Engineer: The target is ferredoxin from Clostridia, possibly a single domain of it.
Target sequence: MTMNINEKKALYAFGCPNHQATIQRLRLLTALTPDPRTKKFFLNLIVKLSDDDMESRYTDFYYDVRIEMESTFFKGRKYEP
Starting binder, the first parent sequence: NSDIDIIIDMIKHAIDRIERRIKHLKKRPDDDETRKKIRKLKPLRKELIELLDKVKKNPDEEKLPYYVQQLIIRMMFLELPLVQ

A model of the two together, with the target as the first chain:
């Protein structure tokens, strides 16, 4: 499964390690946001997360996203052993 | 109400993420870039704490669209996980 940077930002900002809880959060955000582009963005993210094999892989994927997003935030200070 | 609980959990997680960033930034050398990032994050943290307090004090389903809109606005303009 491939997610772009904005989808990863949204998952990092609003998601959690639990697959169904993350989908519930995204459905609530989708239902209540008035902006149609934001609604479509969240709907497309829900579709990607609802792929048949995602439930079993989701928690590992979520922590990979979290590591990537937190590492990218700190990239401005390169330090090599 | 499960919707209110979901919103409370999302706000708590957002606050936790911001607090972790501020903590990590404070461990770094004190330069202009680090100060700029902290100056953007501190007001956002304060606004989310105020939002959390509002939701807890007035857990009214009629206000859910307002609470969610406030959460989305603040998080979509946040510099997570990139500086823009």
């Amino acid at each position: 499964m491939t997610m772009n940077i904005n989808e990863k930002k949204a998952l990092y900002a609003f998601g959690c390690p639990n697959h169904q809880a993350t989908i519930q959060r995204l459905r609530l955000l989708t239902a209540l946001t008035p902006d149609p582009r934001t609604k479509k963005f969240f709907l497309n993210l829900i579709v990607k997360l609802s792929d048949d094999d995602m439930e079993s892989r989701y928690t590992d994927f979520y922590y990979d996203v979290r590591i990537e997003m937190e590492s990218t935030f700190f990239k401005g200070r390169k330090y090599e052993p | 109400n499960s919707d209110i609980d979901i919103i409370i959990d999302m706000i708590k997680h957002a606050i936790d993420r911001i607090e972790r960033r501020i903590k990590h930034l404070k461990k770094r050398p004190d330069d202009d870039e680090t100060r700029k990032k902290i100056r953007k994050l501190k007001p956002l943290r304060k606004e989310l704490i105020e939002l959390l307090d509002k939701v807890k004090k007035n857990p009214d389903e009629e206000k859910l669209p307002y609470y969610v809109q406030q959460l989305i606005i603040r998080m979509m303009f946040l510099e997570l996980p990139l500086v823009q």
Every structure and binding effect discussed here is computed by a model, not measured at the bench. The first variant carries two mutations in the binder's third helix, Gln69 to Ile and Pro81 to Met. Rate the pair: helps, hurts, or neutral?

Analyst: Hurts, by the prediction, so the parent sequence stands. Gln69 lies against the target's Pro34, and Ile69 does the same. Pro81 only grazes the target's Lys9, and Met81 finds no lasting partner. Nearby, the binder's Glu79 and Val83 gain contact with Lys9, and Leu82 gains Phe73. Nothing in these contacts accounts for the loss.

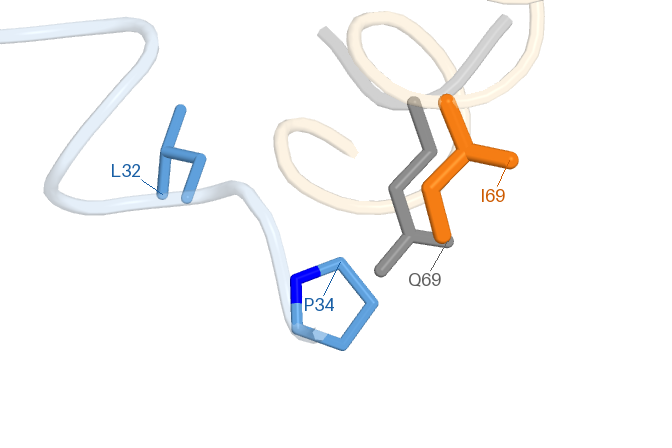
Gln69 to Ile, with the old side chain in gray, the new one in orange and the target's Leu32 and Pro34 in blue. Throughout, dashed lines are the polar contacts of just the one model drawn; the description keeps to bonds found in a majority of the models.

Engineer: Next come Met10 to Glu, in the middle of the first helix, and Pro81 to Trp. Might this variant be expected to bind the target more poorly?

Analyst: Yes, much poorer binding is expected, and neither mutation is kept. Met10 rests on the target's Arg25 and Leu29. With Glu10 the model gives no pose it can trust, so there are no new contacts to read, at position 10 or at 81. A likely factor is that a charged side chain is a poor replacement for a nonpolar one beside Leu29, though Trp81 changes at the same time.

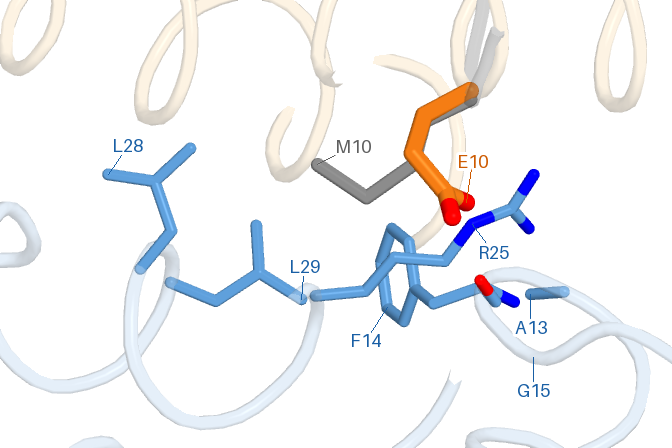
Met10 to Glu, with the variant laid onto the earlier design's pose, near the target's Ala13, Phe14, Gly15, Arg25, Leu28 and Leu29.

Engineer: Now Leu25 to Ala, towards the end of the first helix, with Met75 to Phe in the third. Does the pair disrupt the binder's association with the target?

Analyst: Yes, association is predicted to be disrupted, and the parent sequence is unchanged. Leu25 packs against the target's Phe73; Ala25 has no steady contact. Phe75 covers the same two target residues as Met75 did, Ala13 and Phe14. The shortened side chain at 25 is the more visible loss, probably because Ala is too small to fill the space beside Phe73, but the variant doesn't separate the two mutations.

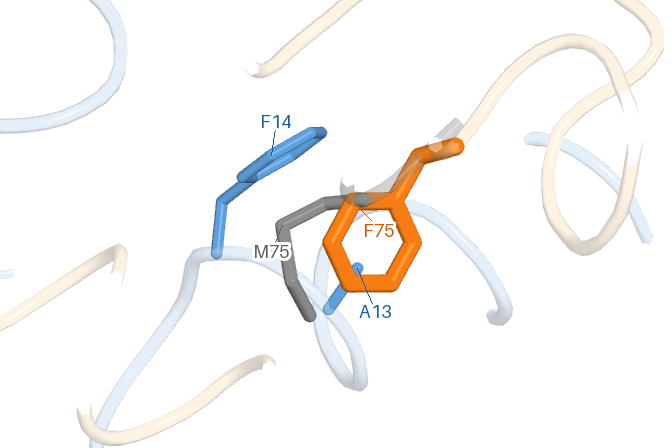
Met75 to Phe, shown with the target's Ala13 and Phe14.

Engineer: Take Arg21 to Leu in the first helix and Glu79 to Leu in the third. Explain whether this variant gains or loses affinity for the target compared with the parent sequence.

Analyst: It gains affinity, according to the prediction, and both mutations carry forward. Arg21 leans on the target's Phe73, while Leu21 packs on Phe73, Phe74 and Glu70. Leu79 has no steady contact, where Glu79 had only a faint one with Phe73. Elsewhere, the side chains of binder Arg17 and Lys37 now hydrogen-bond to the target's backbone at Tyr12 and Phe73, and Leu25 reaches Phe74. A nonpolar side chain plausibly suits the two aromatic rings better than a charged one does.

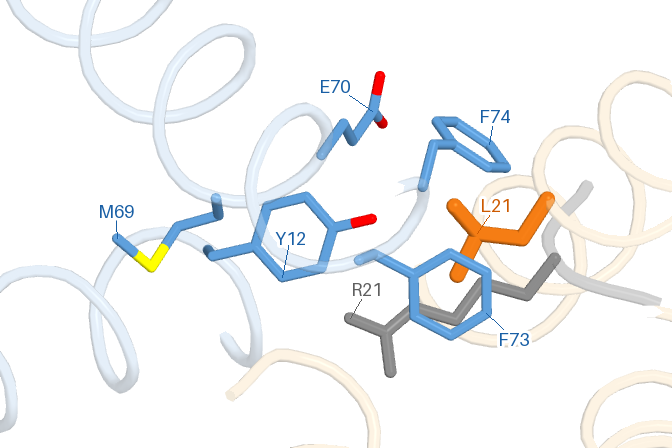
Arg21 to Leu, with the target's Tyr12, Met69, Glu70, Phe73 and Phe74.

Engineer: Three mutations in the third helix follow: Val68 to Phe, Leu71 to Val and Leu80 to Ile. Does this variant bind the target more tightly than the parent sequence does?

Analyst: No, it is predicted to bind far less tightly, and all three are dropped. Phe68 still packs on the target's Leu29 and Leu32, as Val68 does. Val71 loses a light touch on Phe14. Leu80 packs on Lys9 and Ala13, but Ile80 only brushes Lys9. Arg17 also loses its hydrogen bonds to Tyr12's backbone and to Tyr62. The loss may come from this general thinning of contact; no single mutation can be blamed.

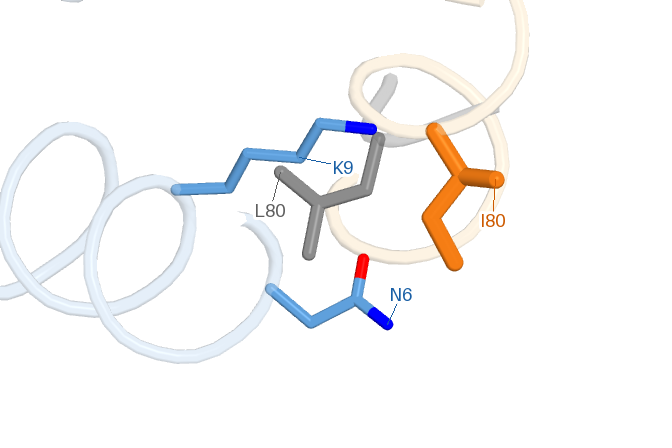
Leu80 to Ile, with the old binder laid onto the new pose, near the target's Asn6 and Lys9.

Engineer: The next three all sit in the first helix: Asp3 to Pro, His13 to Phe and His24 to Arg. Do they strengthen how the binder holds onto the target?

Analyst: Yes, they strengthen binding in the prediction, and all three join the parent sequence. His13 hydrogen-bonds to the target's Arg25 and packs on it; Phe13 packs on Arg25, Cys16, Pro17 and Tyr62. Arg24 keeps His24's packing on Phe74 and adds a salt bridge with Glu70. Pro3 touches Leu28 less than Asp3 did. Arg17 gives up its Tyr12 and Tyr62 contacts for a salt bridge with Glu70. Wider nonpolar contact at 13 and opposite charges at 24 are reasonable explanations, but the three mutations are untested apart.

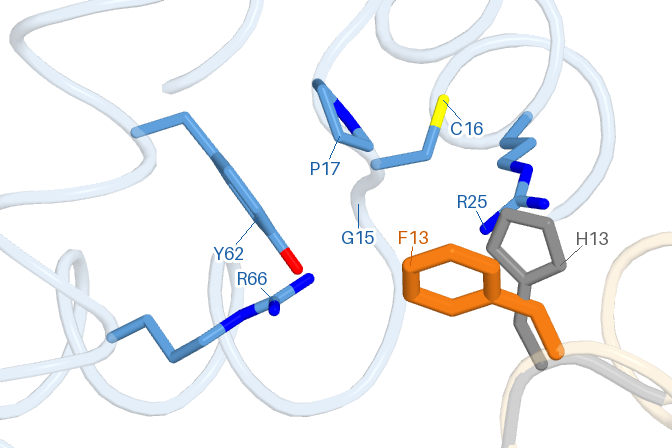
His13 to Phe, with the target's Gly15, Cys16, Pro17, Arg25, Tyr62 and Arg66.

Engineer: Position 13 again, now Phe13 to Trp, along with Leu21 back to Arg. Rate the pair: helps, hurts, or neutral?

Analyst: Hurts, the model predicts, so Phe13 and Leu21 stay. Trp13 keeps Cys16 and Pro17 and gains side-chain hydrogen bonds to Tyr62 and to the backbone of Gly15, but stops packing on Arg25. Arg21 merely grazes Glu70, losing Leu21's packing on Phe73 and Phe74. Leu25 and Leu41 come off Phe73 too. The new hydrogen bonds apparently don't repay the lost nonpolar contact.

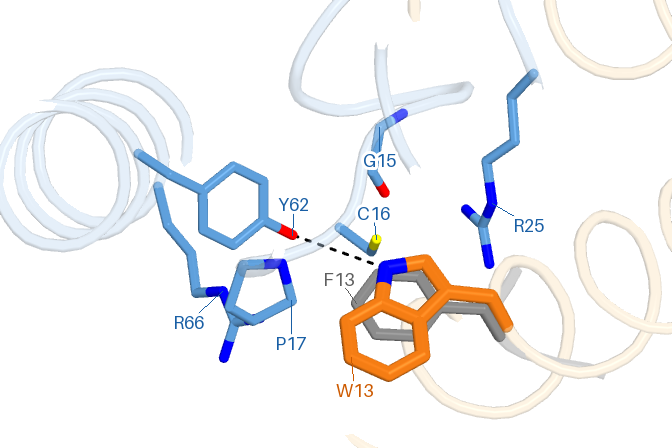
Phe13 to Trp, with the target's Gly15, Cys16, Pro17, Arg25, Tyr62 and Arg66.

Engineer: Then Leu25 to Phe in the first helix and Leu82 to Gln near the end of the third. Might this variant be expected to bind the target more poorly?

Analyst: Yes, poorer binding is expected, and the parent sequence holds. Phe25 packs on the target's Phe73 and Phe74, just as Leu25 does. Leu82 packs on Phe73, whereas Gln82 has no steady contact. Arg17 loses its salt bridge with Glu70, and Met76 comes away from Phe14. Polar Gln probably suits the greasy surface of Phe73 less well than Leu, though the part played by Phe25 is unresolved.

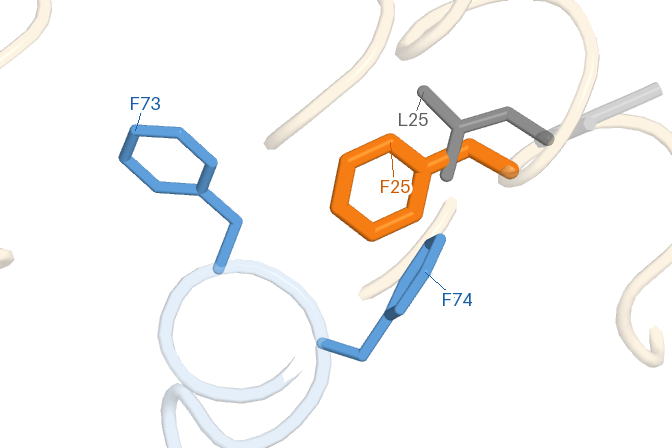
Leu25 to Phe, with the target's Phe73 and Phe74.

Engineer: Consider Phe13 to Leu, with Lys37 to Tyr in the second helix. Does this disrupt the binder's association with the target?

Analyst: Yes, the prediction is a severe disruption, and neither mutation is kept. Phe13 packs on Cys16, Pro17, Arg25 and Tyr62; Leu13 makes only light contact, with Ala13, Phe14, Gly15 and Arg25 of the target. Lys37's side chain hydrogen-bonds to the backbone of Phe73, a bond that Tyr37 replaces with packing on the same residue. Leu is smaller than Phe and has no ring, which may leave this spot underfilled.

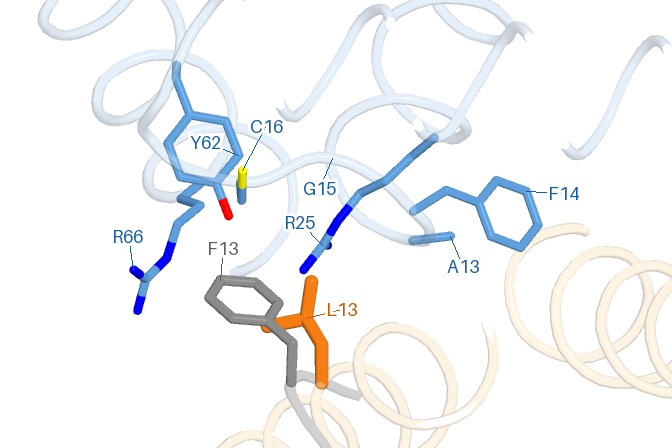
Phe13 to Leu, with the target's Ala13, Phe14, Gly15, Cys16, Arg25, Tyr62 and Arg66.

Engineer: Two loop positions now, Arg28 to Met and Val83 to Ser. Explain whether this variant gains or loses affinity for the target compared with the parent sequence.

Analyst: Neither; predicted affinity is about the same, and the parent sequence is retained. Met28 packs on the target's Phe74 as Arg28 does. Val83 packs on Met69 and Phe73 and makes a backbone hydrogen bond to Thr72, while Ser83 only brushes Lys9. Leu79 picks up Lys9 and Ala13 just as Leu80 lets go of them, and such exchanges may offset what is lost at 83.

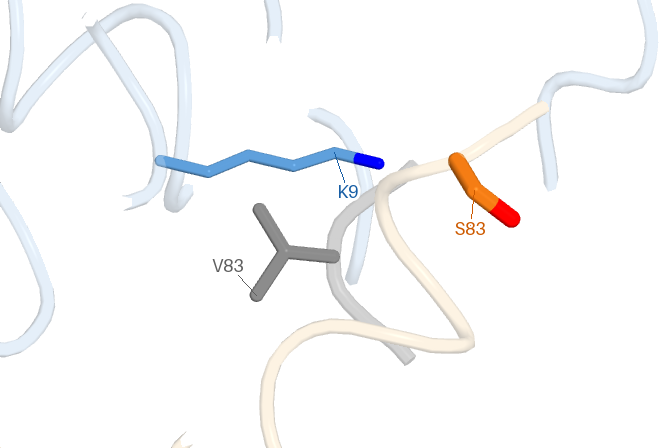
Val83 to Ser, with the old binder laid onto the new pose, near the target's Lys9.

Engineer: A first-helix trio: Leu21 to Asn, Arg24 to Met and Leu25 to Trp. Does this variant bind the target more tightly than the parent sequence does?

Analyst: No, just about as tightly by the prediction, so nothing is carried forward. Asn21 trades packing on Glu70, Phe73 and Phe74 for a hydrogen bond to Tyr12. Met24 gives up the salt bridge with Glu70 but packs on Glu70, Phe73 and Phe74. Trp25 keeps Phe73 and loses Phe74. Meanwhile binder Arg20 forms its own salt bridge with Glu70. It seems that neighbors take over each other's roles here, nonpolar packing passing to 24 and the charge pairing to 20.

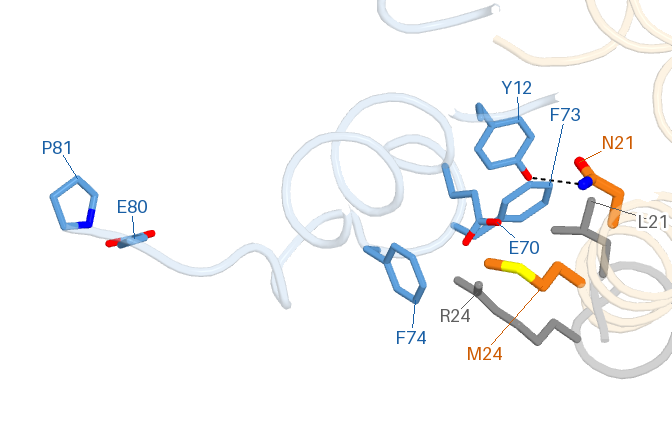
Arg24 to Met and Leu21 to Asn, with the target's Tyr12, Glu70, Phe73, Phe74, Glu80 and Pro81.

Engineer: Phe13 to Trp returns, this time with Leu41 to Phe in the second helix and Leu80 to Ile in the third. Do these strengthen how the binder holds onto the target?

Analyst: No, binding is predicted to get weaker, and the parent sequence stays. Trp13 packs on Cys16, Pro17 and Arg25 but loses Tyr62. Phe41 holds Phe73, as Leu41 does. Ile80 has no steady contact, where Leu80 packs on Lys9 and Ala13. Leu25 also loses Phe73, and Met76 loses Phe14. The reduced nonpolar contact fits the result, without showing which mutation matters most.

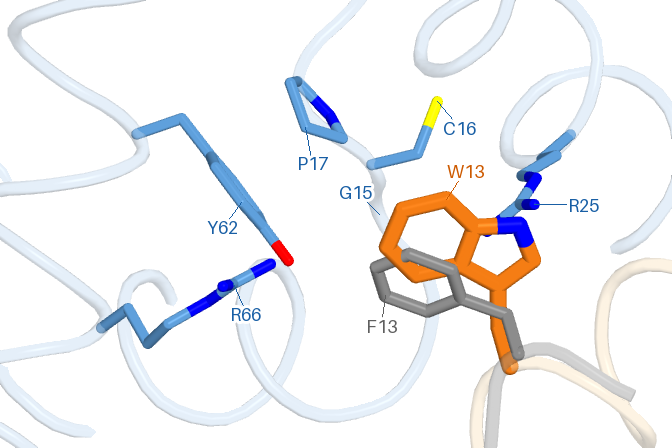
Phe13 to Trp, with the target's Gly15, Cys16, Pro17, Arg25, Tyr62 and Arg66.

Engineer: Next, Met10 to Gln, Leu21 to Phe and Leu82 to Met. Rate the set: helps, hurts, or neutral?

Analyst: Hurts, and badly, in the model's view; none is kept. Met10 packs on the target's Phe14, Arg25 and Leu29, whereas Gln10 has only a side-chain hydrogen bond to the backbone of Phe14. Phe21 keeps all of Leu21's contacts and adds Tyr12, and Met82 still packs on Phe73. The whole pose shifts, though, and Phe13 leaves Cys16 and Pro17. Polar Gln in place of nonpolar Met is a plausible contributor, in a variant with three changes.

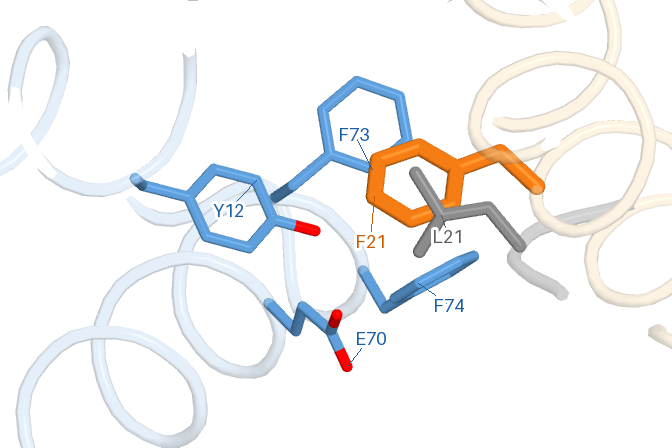
Leu21 to Phe, with the target's Tyr12, Glu70, Phe73 and Phe74.

Engineer: Three aromatic replacements: Asp9 to Trp and Arg24 to Tyr in the first helix, Pro65 to Trp in the third. Might this variant be expected to bind the target more poorly?

Analyst: Yes, far poorer binding is expected, and the parent sequence is unchanged. Trp9 and Trp65 touch the target as lightly as Asp9 and Pro65 do, at Arg25 and Leu32 respectively. Tyr24 still packs on Glu70 and Phe74 but, being uncharged, can't form Arg24's salt bridge with Glu70. Phe13 loses Pro17, Leu21 loses Phe74 and Leu64 loses Leu32. These changes look modest beside so large a predicted drop, which remains partly unexplained.

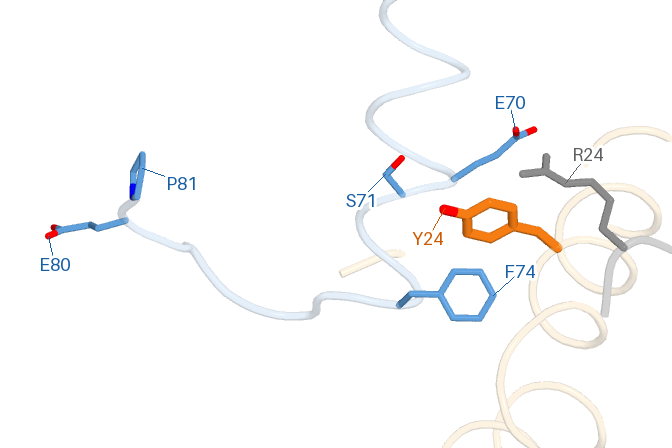
Arg24 to Tyr, with the target's Glu70, Ser71, Phe74, Glu80 and Pro81.

Engineer: Then Asp9 to Thr, Phe13 to Lys and Leu71 to Val. Does this disrupt the binder's association with the target?

Analyst: Yes, heavily, according to the prediction, and all three are discarded. Phe13's packing on Cys16, Pro17, Arg25 and Tyr62 vanishes, since Lys13 holds no steady contact. Thr9 brushes Arg25 as Asp9 does, and Val71 packs on Phe14, which Leu71 only grazes. Arg17 regains Tyr12 and Tyr62 but loses its salt bridge with Glu70. A positive charge placed near the target's Arg25, where an aromatic ring had been, is the likeliest problem.

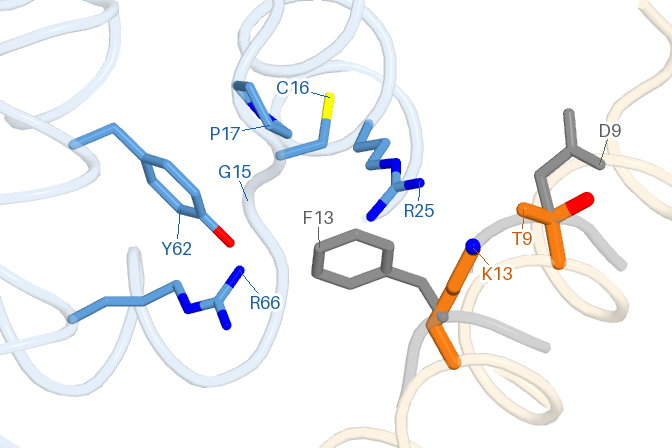
Phe13 to Lys and Asp9 to Thr, with the target's Gly15, Cys16, Pro17, Arg25, Tyr62 and Arg66.

Engineer: Met10 to Tyr, together with Leu82 to Phe. Explain whether this variant gains or loses affinity for the target compared with the parent sequence.

Analyst: It loses a great deal of affinity in the prediction, so Met10 and Leu82 remain. Tyr10 packs on Arg25, Leu28 and Leu29 but gives up Phe14. Phe82 stays on Phe73. Around them, Ile6 loses Arg25, and Phe13 loses Cys16 and Pro17. Tyr is bulkier and more rigid than Met, so it may push its neighbors out of place.

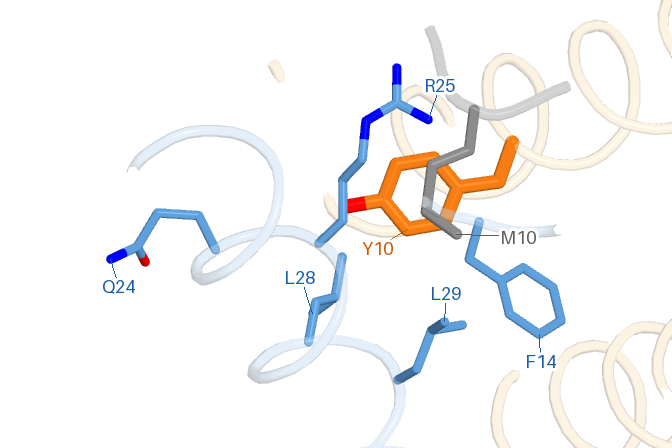
Met10 to Tyr, with the target's Phe14, Gln24, Arg25, Leu28 and Leu29.

Engineer: Two adjacent residues in the third helix: Leu71 to Phe and Ile72 to Met. Does this variant bind the target more tightly than the parent sequence does?

Analyst: Yes, more tightly, the model predicts, and both mutations enter the parent sequence. Leu71 barely meets the target's Phe14, while Phe71 packs on it. Ile72 packs on Phe14, Leu29 and Thr33; Met72 keeps the first two and exchanges Thr33 for Phe42. Phe13 loses Arg25 along the way. Larger or longer nonpolar side chains probably reach these aromatic residues better, but the two mutations are not tested separately.

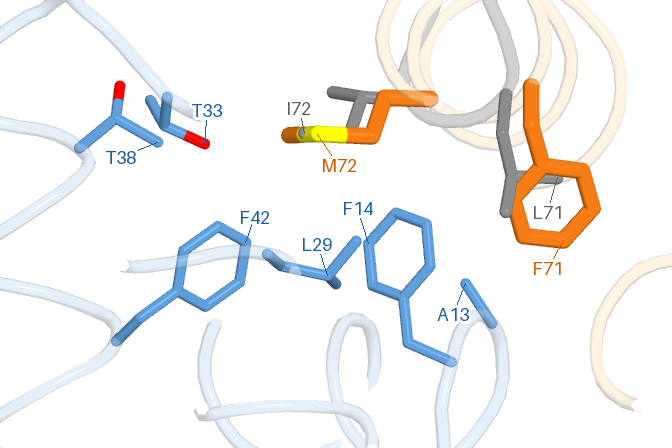
Ile72 to Met and Leu71 to Phe, with the target's Ala13, Phe14, Leu29, Thr33, Thr38 and Phe42.

Engineer: Now Ile7 to Val, Leu41 to Asn and, in the closing loop, Gln84 to Arg. Do these strengthen how the binder holds onto the target?

Analyst: No, binding is predicted to get weaker, and the parent sequence stays. Val7 brushes Leu28 as Ile7 does, and Asn41 still packs on Phe73. Gln84 packs on the target's Ile5 and Met69 and shares a backbone-to-backbone hydrogen bond with Met69; Arg84 has none of this. That lost anchor is the clearest candidate, though Asn41 also puts a polar group against Phe73.

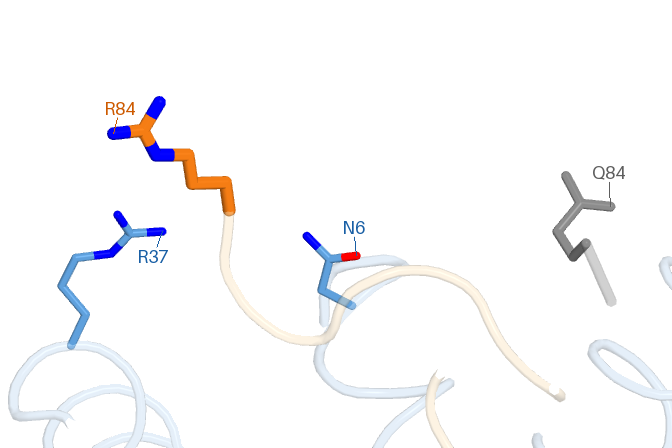
Gln84 to Arg, with the old binder laid onto the new pose, near the target's Asn6 and Arg37.

Engineer: And Ile6 to Met in the first helix, with Leu64 to Tyr and Leu80 to Val in the third. Rate the set: helps, hurts, or neutral?

Analyst: Neutral, by the prediction, so the parent sequence is kept. Met6 holds Leu28 and swaps Arg25 for Gln24. Tyr64 stays on Leu32. Val80 keeps Lys9 but loses Ala13. Arg24 loses its salt bridge with Glu70, while binder Val68 gains Leu29 and Val83 gains Glu70. Gains and losses appear to balance.

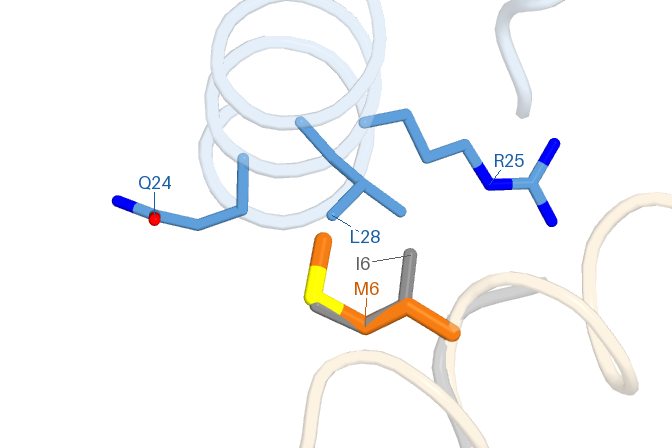
Ile6 to Met, with the target's Gln24, Arg25 and Leu28.

Engineer: Which sequence is the overall best, and what does it carry?

Analyst: It is the parent sequence as it now stands, with Asp3 to Pro, His13 to Phe, Arg21 to Leu, His24 to Arg, Leu71 to Phe, Ile72 to Met and Glu79 to Leu. It is predicted to bind far better than the starting binder.
Final binder: NSPIDIIIDMIKFAIDRIERLIKRLKKRPDDDETRKKIRKLKPLRKELIELLDKVKKNPDEEKLPYYVQQFMIRMMFLLLPLVQ

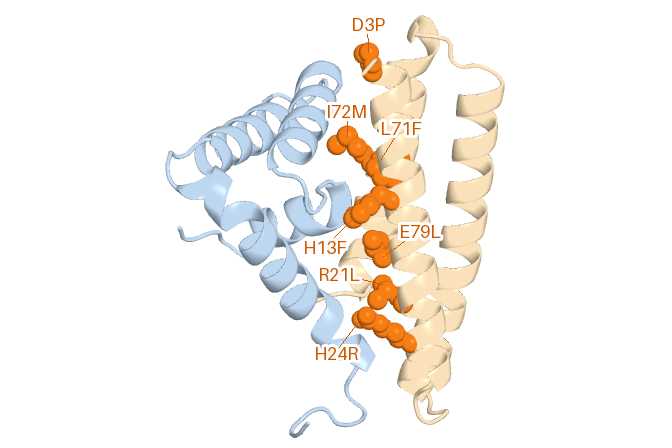
The whole final complex, with the target in pale blue, the binder in pale orange and the side chains that differ from the start as orange spheres.

Engineer: So what does this target want from a binder?

Analyst: The predictions favor a mostly nonpolar face built from the first and third helices, with a few well-placed charges. In the first helix, position 10 wants a flexible nonpolar side chain: Met sits against the target's Phe14, Arg25 and Leu29, and the variants with Glu, Gln or Tyr there all fall far behind. Position 13 favors Phe, beside Cys16, Pro17 and Tyr62. Variants with Trp lose ground, and those with Leu or Lys lose much more, always with other mutations present.

Positions 21 and 25 face Phe73, and Leu serves at both. Arg at 21 and Ala at 25 appear in weaker variants, but Asn21 and Trp25 are tolerated when Met24 comes with them. Arg24 can pair with Glu70, and so can Arg17; that pairing seems helpful rather than essential, since the Met24 variant holds level.

In the third helix, Phe71 and Met72 cover Phe14, Leu29 and Phe42, and are favored as a pair. Leu80 packs on Lys9 and Ala13; Ile there appears only in weaker variants, while Val comes through in a neutral one. Leu82 is best left alone, as Gln, Met and Phe all arrive in losing combinations. At the end of the chain, Gln84 is worth keeping for its hold on Ile5 and Met69.

What to avoid, then, is polar or charged side chains at 10 and 13, and bulk that displaces neighbors which already fit. Since most mutations were made in groups, these are leanings for each position, not proofs.